The target was acylphosphatase from Litorilituus.

Target sequence: MTTKQIKAIVSGKVQRVWFRANTQKKAIELGLTGQAINLANGNVEVIACGEQADIEQLIAWLHIGSEKAVVDKVEVEELESVATFTDFTTG

Starting nanobody, numbered sequentially along the chain: EVQLQASGGGLVQAGGSLRLSCAASGSTLSNHLVAWYRQSPGKERELVAKSLLRFRVYADSVKGRFTISNDAAKNTVDLQMNSLKPEDTAVYYCNAIDMRSLFSGNSDDSVWGQGTQVTVSS

Predicted complex (target, then binder):
């Protein structure tokens, strides 16, 4: 079993559309920890830590998003330094 | 190397139906995010529908009228368009992103097919 950590930058109409809250819900369902943070440029930054297969399902979901979201782009980077997360939060 | 071909366009009267097909060669679409976009003259390309696994997403302007579906046997993703309106007139494009590995879900690696014209007469 291999724990991975990724950062995803999500672009589009992704703020003020419940995107972070729905990302949190999906991540918790998948057993992932991390965070979803609104960025000043209008994007959302998602950090997810856990099993690779579960992270892949979260990334797939990020392309779909919440009902009112319009996701234009998801850019994914694997992180080599692991920040410690005990839960999945929004900010 | 995947290549996409959109087909099924044509001229149809308002209220009619068309079925578009996005056929792939070089790779299967089973683990791809496939999306249909459209572009009318003088306007930006807009999302129509997305398909990934069991998830389907539709633009508000087409909800209830358009249905996206996958046909694994034919390696296609189809767009059934019902109750067509003149404002649906556009060139329709399909786009695919390979989702099979951790870094493959990057939108910058997407592939576009050539478009197919849909014209809806009043």
């Amino acid at each position: 079993m291999t724990t991975k950590q990724i950062k995803a930058i999500v672009s589009g109409k992704v703020q003020r559309v419940w995107f972070r809250a729905n990302t949190q819900k999906k991540a918790i369902e998948l057993g992932l920890t991390g965070q979803a943070i609104n960025l000043a440029n209008g994007n959302v930054e998602v950090i997810a830590c856990g099993e690779q297969a579960d992270i892949e399902q979260l990334i797939a979901w990020l392309h779909i998003g919440s009902e009112k979201a319009v996701v234009d782009k998801v850019e994914v980077e694997e992180l080599e330094s692991v920040a410690t997360f005990t839960d999945f939060t929004t900010g | 190397e995947v290549q996409l071909q959109a087909s099924g366009g044509g001229l149809v009267q308002a209220g009619g139906s068309l079925r578009l097909s996005c056929a792939a060669s070089g790779s299967t679409l089973s683990n791809h995010l496939v999306a249909w976009y459209r572009q009318s003259p003088g306007k930006e390309r807009e999302l129509v529908a997305k398909s990934l696994l069991r998830f389907r997403v539709y633009a508000d302007s087409v909800k209830g009228r358009f249905t996206i579906s996958n046909d694994a046997a034919k390696n296609t993703v189809d767009l059934q368009m019902n109750s067509l309106k003149p404002e649906d007139t556009a060139v329709y494009y399909c786009n695919a992103i390979d989702m099979r590995s951790l870094f493959s879900g990057n939108s910058d690696d997407s592939v576009w097919g050539q478009g197919t014209q849909v014209t809806v007469s009043s």

Nothing was measured in a laboratory; all structures and outcomes were computed predictions.

## Variant 1: positions 105 and 107

With Gly105 to Asp and Ser107 to Gly in the binder's CDR3, predicted affinity sank below that of the starting design, which remained the reference. Neither design could be placed reliably on the target, so contacts offered no explanation.

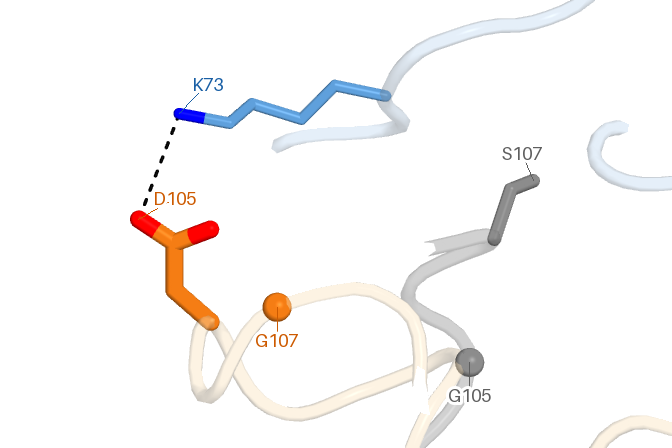
Gly105 to Asp and Ser107 to Gly with target Lys73, the old binder overlaid on the new pose (old side chains gray, new orange, target residues blue). Only one of the repeated predictions is pictured each time, with dashes for its possible hydrogen bonds; the text follows the consensus of the predictions, so the two can differ.

## Variant 2: positions 52 and 99

Against the reference, Leu52 to Thr in CDR2 and Met99 to Tyr in CDR3 won by a wide margin on predicted binding, and both were kept. A credible pose emerged, with Tyr99 against target Glu56 and Ala60, and Thr52 grazing target Ala60 and Ile64. A broad ring and a smaller side chain may both have suited this helical surface.

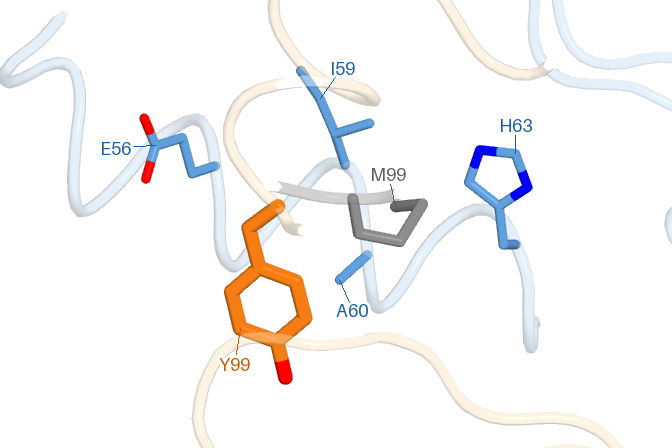
Met99 to Tyr with target Glu56, Ile59, Ala60 and His63.

## Variant 3: positions 55 and 103

Phe55 to Trp and Phe103 to Leu made the binder a much looser predicted partner and were dropped. In CDR2, Phe55 had rested on target Lys26, Trp61 and Ile64, while Phe103 in CDR3 had covered a patch including target Ile6, Ile55 and Ile59. The variant had no dependable pose, and either substitution could have been responsible.

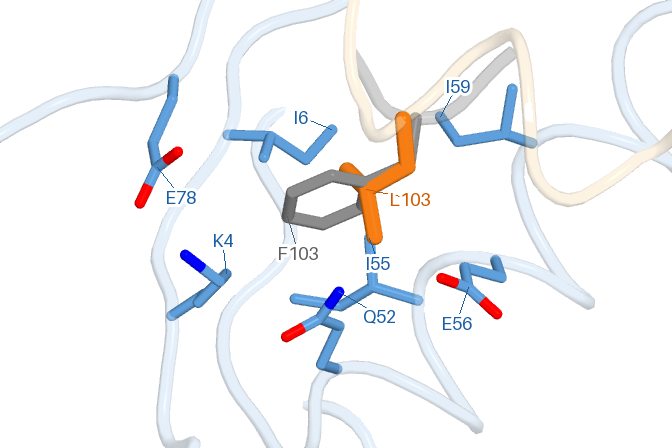
Phe103 to Leu with target Ile6, Ile55, Ile59 and Glu78.

## Variant 4: positions 33 and 55

With Leu33 to Phe and Phe55 to Trp, modelled affinity fell far below the reference. Leu33 in CDR1 had touched target His63 and Ile64. Enlarging two side chains beside Ile64 may have crowded it, but the resulting pose was too uncertain to tell.

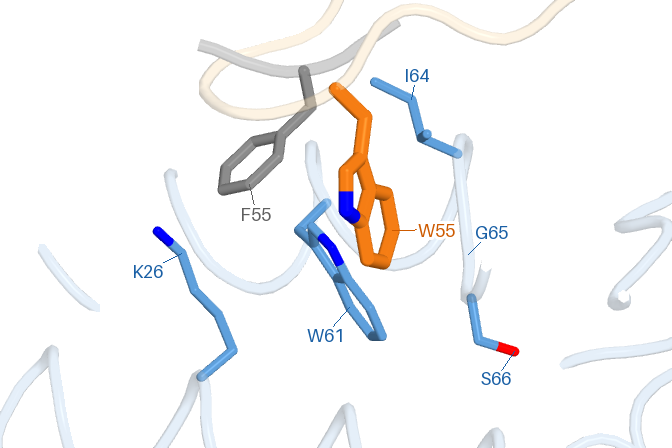
Phe55 to Trp, overlaid on the earlier pose, with target Lys26, Trp61 and Ile64.

## Variant 5: positions 55 and 98

Phe55 to Trp with Asp98 to Pro won decisively on predicted binding and became the reference. The contacts did not explain the gain: Trp55 still met target Lys26, Trp61 and Ile64, position 98 made no lasting contact before or after, and binder Leu33 lost Ile64. The larger indole may have covered its patch better, and proline may have stiffened CDR3.

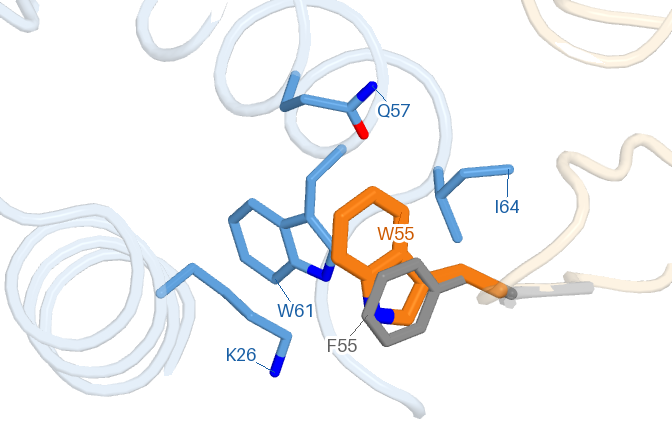
Phe55 to Trp with target Lys26, Gln57, Trp61 and Ile64.

## Variant 6: positions 54 and 99

Arg54 to Ser and Tyr99 to Met were predicted to give the target a far looser partner. Arg54 had only brushed target Leu30 and Gln57, whereas Tyr99 had lain across Glu56, Gln57 and Ala60. No reliable pose remained, plausibly through loss of the ring, although neither substitution was isolated.

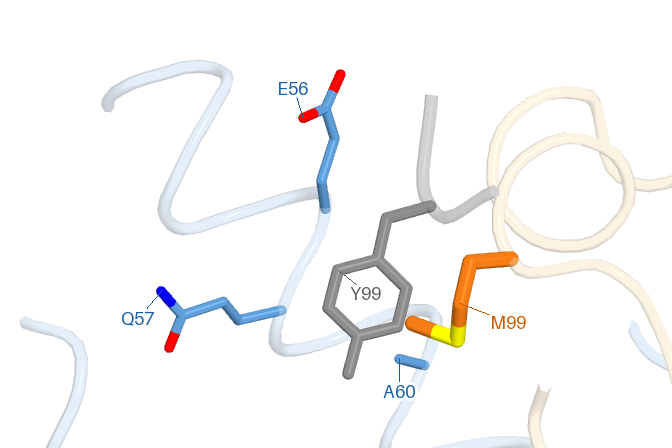
Tyr99 to Met with target Glu56, Gln57 and Ala60.

## Variant 7: positions 55 and 99

With Trp55 to Tyr and Tyr99 to Met, expected affinity dropped far below the reference. The pair shrank the ring facing target Trp61 and removed the one over Ala60, and the binder's placement became uncertain.

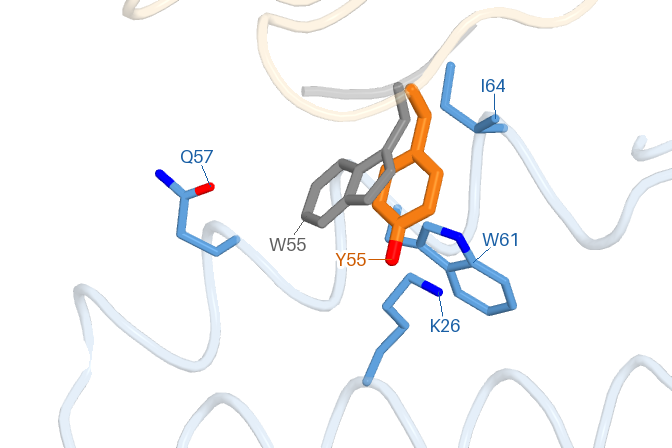
Trp55 to Tyr, overlaid on the earlier pose, with target Lys26, Trp61 and Ile64.

## Variant 8: position 57

Val57 to Asn in CDR2 beat the reference on predicted binding and was carried forward. Asparagine kept valine's packing against target Ile64 and added hydrogen bonds to the backbone of Ile64 and Ser66. These bonds, impossible for a valine side chain, probably helped. Binder Leu33 also regained Ile64, and binder Lys50 settled against target His63 and Ile64.

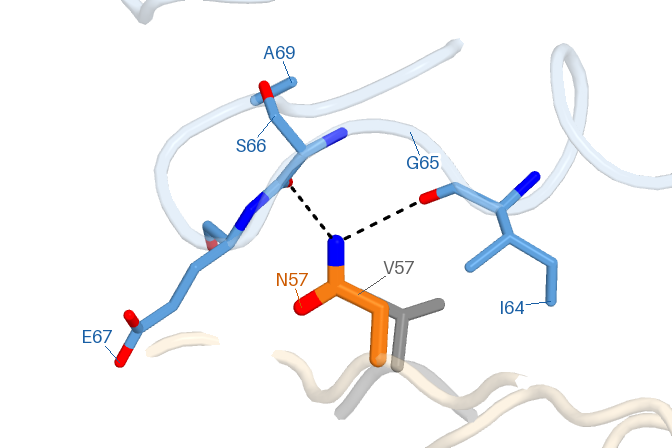
Val57 to Asn with target Ile64, Gly65 and Ser66.

## Variant 9: positions 55 and 99

Trp55 to Phe and Tyr99 to Met produced a much looser modelled partner. Phe55 retained target Lys26, Trp61 and Ile64, and Met99 retained Gln57 and Ala60, so no lost contact accounted for the result. The smaller side chains may have covered the same residues less fully.

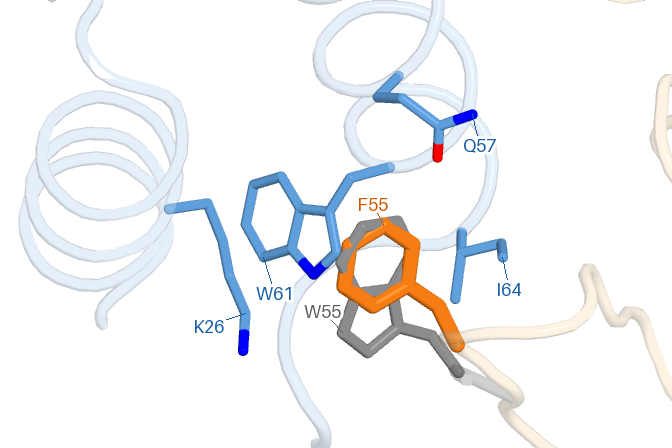
Trp55 to Phe with target Lys26, Gln57, Trp61 and Ile64.

## Variant 10: positions 33 and 103

With Leu33 to Thr and Phe103 to Gln, predicted affinity sank far below the reference. The binder adopted a different pose. Thr33 lost target His63 and Ile64, and Gln103 left the patch around Ile6, Ile55 and Ile59 for Gln57 and Ala60. These polar replacements probably matched the isoleucine surfaces poorly.

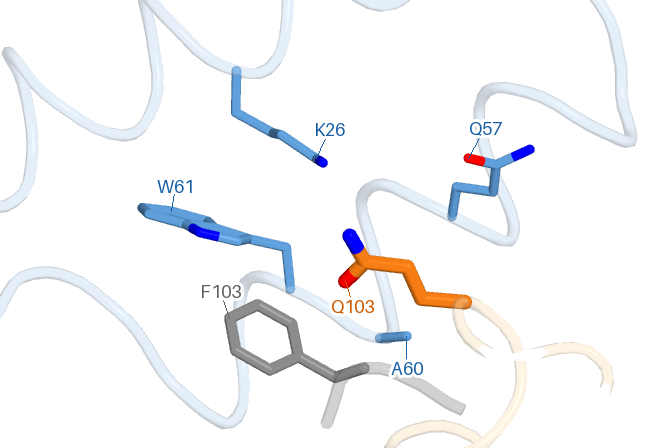
Phe103 to Gln, the old binder overlaid on the new pose, with target Gln57 and Ala60.

## Variant 11: positions 103 and 107

Phe103 to Tyr and Ser107 to Met won on computed binding and gave the next reference. Tyr103 preserved the ring's contacts, including target Ile6, Ile55 and Ile59, and added packing and a hydrogen bond with Glu78. Position 107 had no stable contact in either design, making the new hydroxyl the likelier, though unproven, cause.

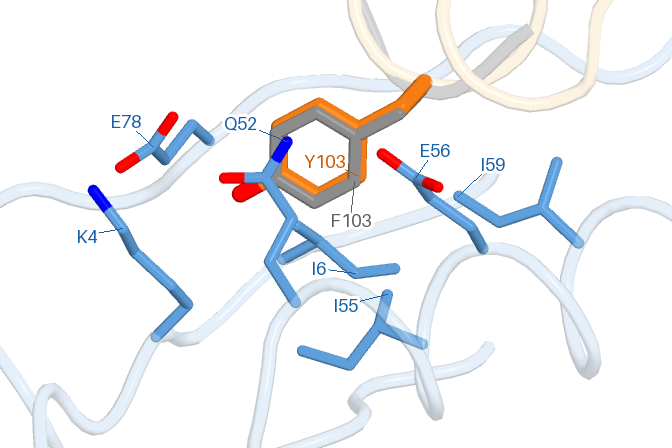
Phe103 to Tyr with target Ile6, Ile55, Ile59 and Glu78.

## Variant 12: positions 54 and 55

Arg54 to Asn and Trp55 to Ile left the target with a looser predicted partner. Position 54 lost the hydrogen bond it had by then formed with target Gln57, and Ile55 kept Trp61 and Ile64 but missed Lys26. Binder Asn57 lost its hold on target Ile64, and binder Lys50 its packing against His63. New contacts from binder Thr52 and Leu53 apparently did not compensate.

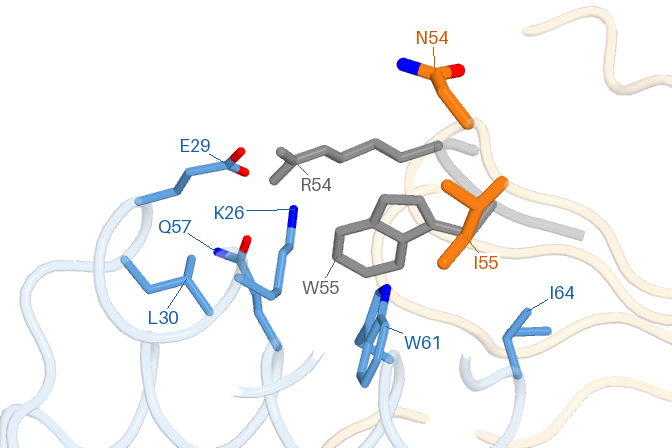
Arg54 to Asn and Trp55 to Ile with target Lys26, Gln57, Trp61 and Ile64.

## Variant 13: position 51

With Ser51 to Val in CDR2, predicted affinity stayed about level with the reference, and serine was retained. Both residues merely skimmed target Ile64, suggesting that a more hydrophobic side chain had little to gain there.

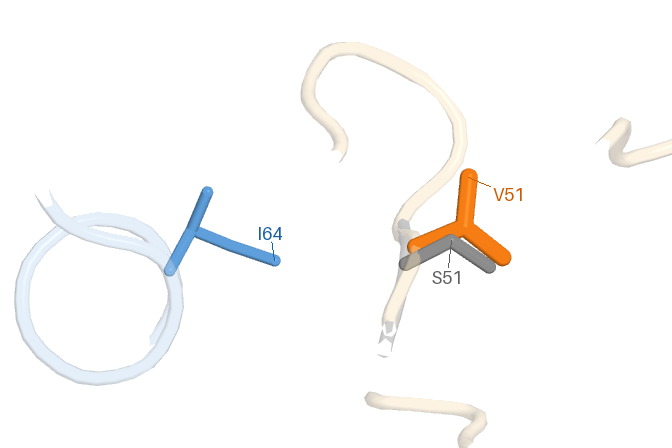
Ser51 to Val with target Ile64.

## Variant 14: positions 55 and 99

Against the reference, Trp55 to Phe and Tyr99 to Leu lost heavily on modelled binding. Phe55 exchanged target Ile64 for Leu30 and Gln57, and binder Thr52 also lost Ile64. Leu99 scarcely reached target Glu56, Gln57 and Ala60, perhaps because its short, branched chain could not span the surface as tyrosine had.

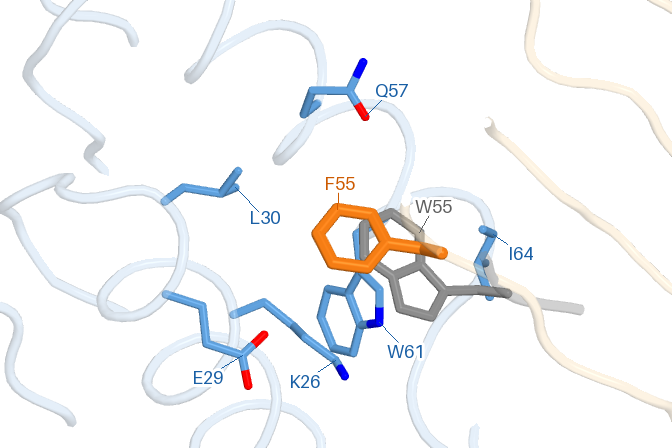
Trp55 to Phe with target Lys26, Leu30, Gln57, Trp61 and Ile64.

## Variant 15: positions 33 and 54

Leu33 to Asn and Arg54 to Ser made a far looser predicted partner, with no trustworthy pose. Leu33 had supplied nonpolar contact with target His63 and Ile64, and Arg54 a hydrogen bond to Gln57. Asparagine was probably too polar for the first role, or serine too short for the second.

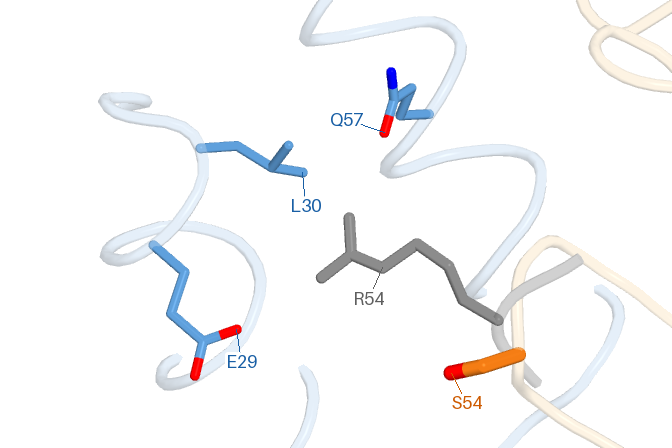
Arg54 to Ser, overlaid on the earlier pose, with target Glu29, Leu30 and Gln57.

## Variant 16: positions 56 and 102

With Arg56 to Tyr and Leu102 to Tyr, computed affinity fell far below the reference. Arg56 in CDR2 had only grazed target Ile64, while Leu102 in CDR3 had nestled against Ala60 and His63. A bulky ring may not have fitted there, but no clear pose survived to show it.

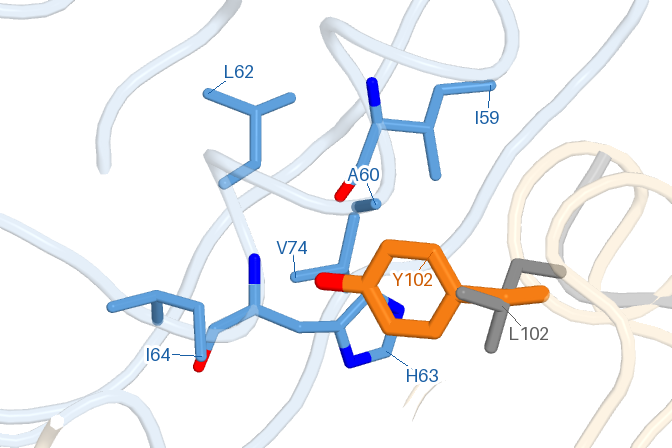
Leu102 to Tyr, overlaid on the earlier pose, with target Ile59, Ala60 and His63.

## Variant 17: position 55

Trp55 to Phe alone lost to the reference on predicted binding. Contacts with target Lys26, Trp61 and Ile64 persisted, and binder Asn57 even gained a hydrogen bond to the backbone of target Ala69. Tryptophan's advantage therefore probably lay in its larger surface. The steeper losses in variants 9 and 14 suggested that replacing Tyr99 carried its own cost.

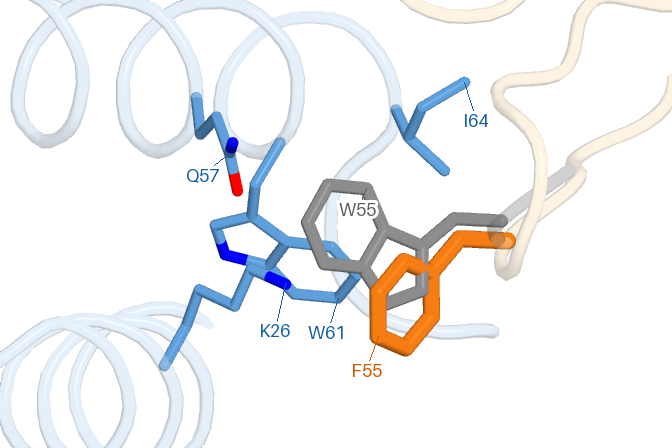
Trp55 to Phe with target Lys26, Gln57, Trp61 and Ile64.

## Variant 18: positions 52 and 55

Thr52 to Leu and Trp55 to Phe yielded a much looser predicted partner. Both original residues had leaned on target Ile64, and the variant could not be placed with confidence. Since Phe55 alone had cost less, leucine appeared to add a penalty, perhaps through its bulk.

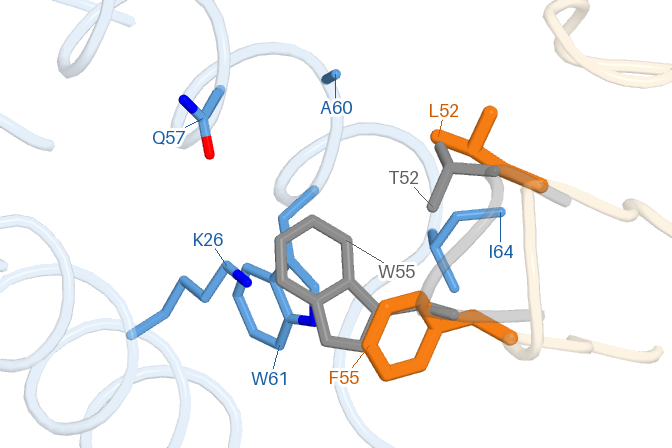
Thr52 to Leu and Trp55 to Phe with target Lys26, Ala60, Trp61 and Ile64.

## The final design and the target's preferences

Variant 11 was the best overall, with a confidently modelled interface and far better predicted binding than the start. It carried Leu52 to Thr, Phe55 to Trp, Val57 to Asn, Asp98 to Pro, Met99 to Tyr, Phe103 to Tyr and Ser107 to Met.

Final sequence: EVQLQASGGGLVQAGGSLRLSCAASGSTLSNHLVAWYRQSPGKERELVAKSTLRWRNYADSVKGRFTISNDAAKNTVDLQMNSLKPEDTAVYYCNAIPYRSLYSGNMDDSVWGQGTQVTVSS

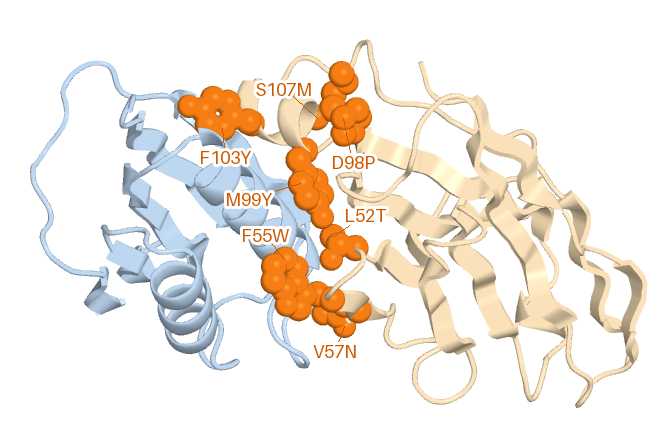
The final complex, with the target pale blue, the binder pale orange and side chains differing from the start as orange spheres.

The predictions favored three aromatic residues on the binder: Trp55 against target Lys26, Trp61 and Ile64; Tyr99 across Glu56, Gln57 and Ala60; and Tyr103 on the isoleucine patch, bonding to Glu78. Around target Ala60, His63 and Ile64, they favored the binder's more compact Leu33, Thr52 and Leu102. Binder Asn57 supplied an amide for the target backbone, and Arg54 reached target Gln57. Binder Lys50 and framework Lys63, neither ever varied, bonded to the backbone of target His63 and Glu67, respectively. Pro98 and Met107 accompanied gains, but their own contributions remained unknown.

The predictions argued most directly against shrinking binder Trp55, and by comparison against Leu at 52 and Met or Leu at 99. On the weaker evidence of paired substitutions, they also discouraged polar or aromatic residues at 33, short side chains at 54, tyrosine at 56 or 102, and loss of the ring at 103.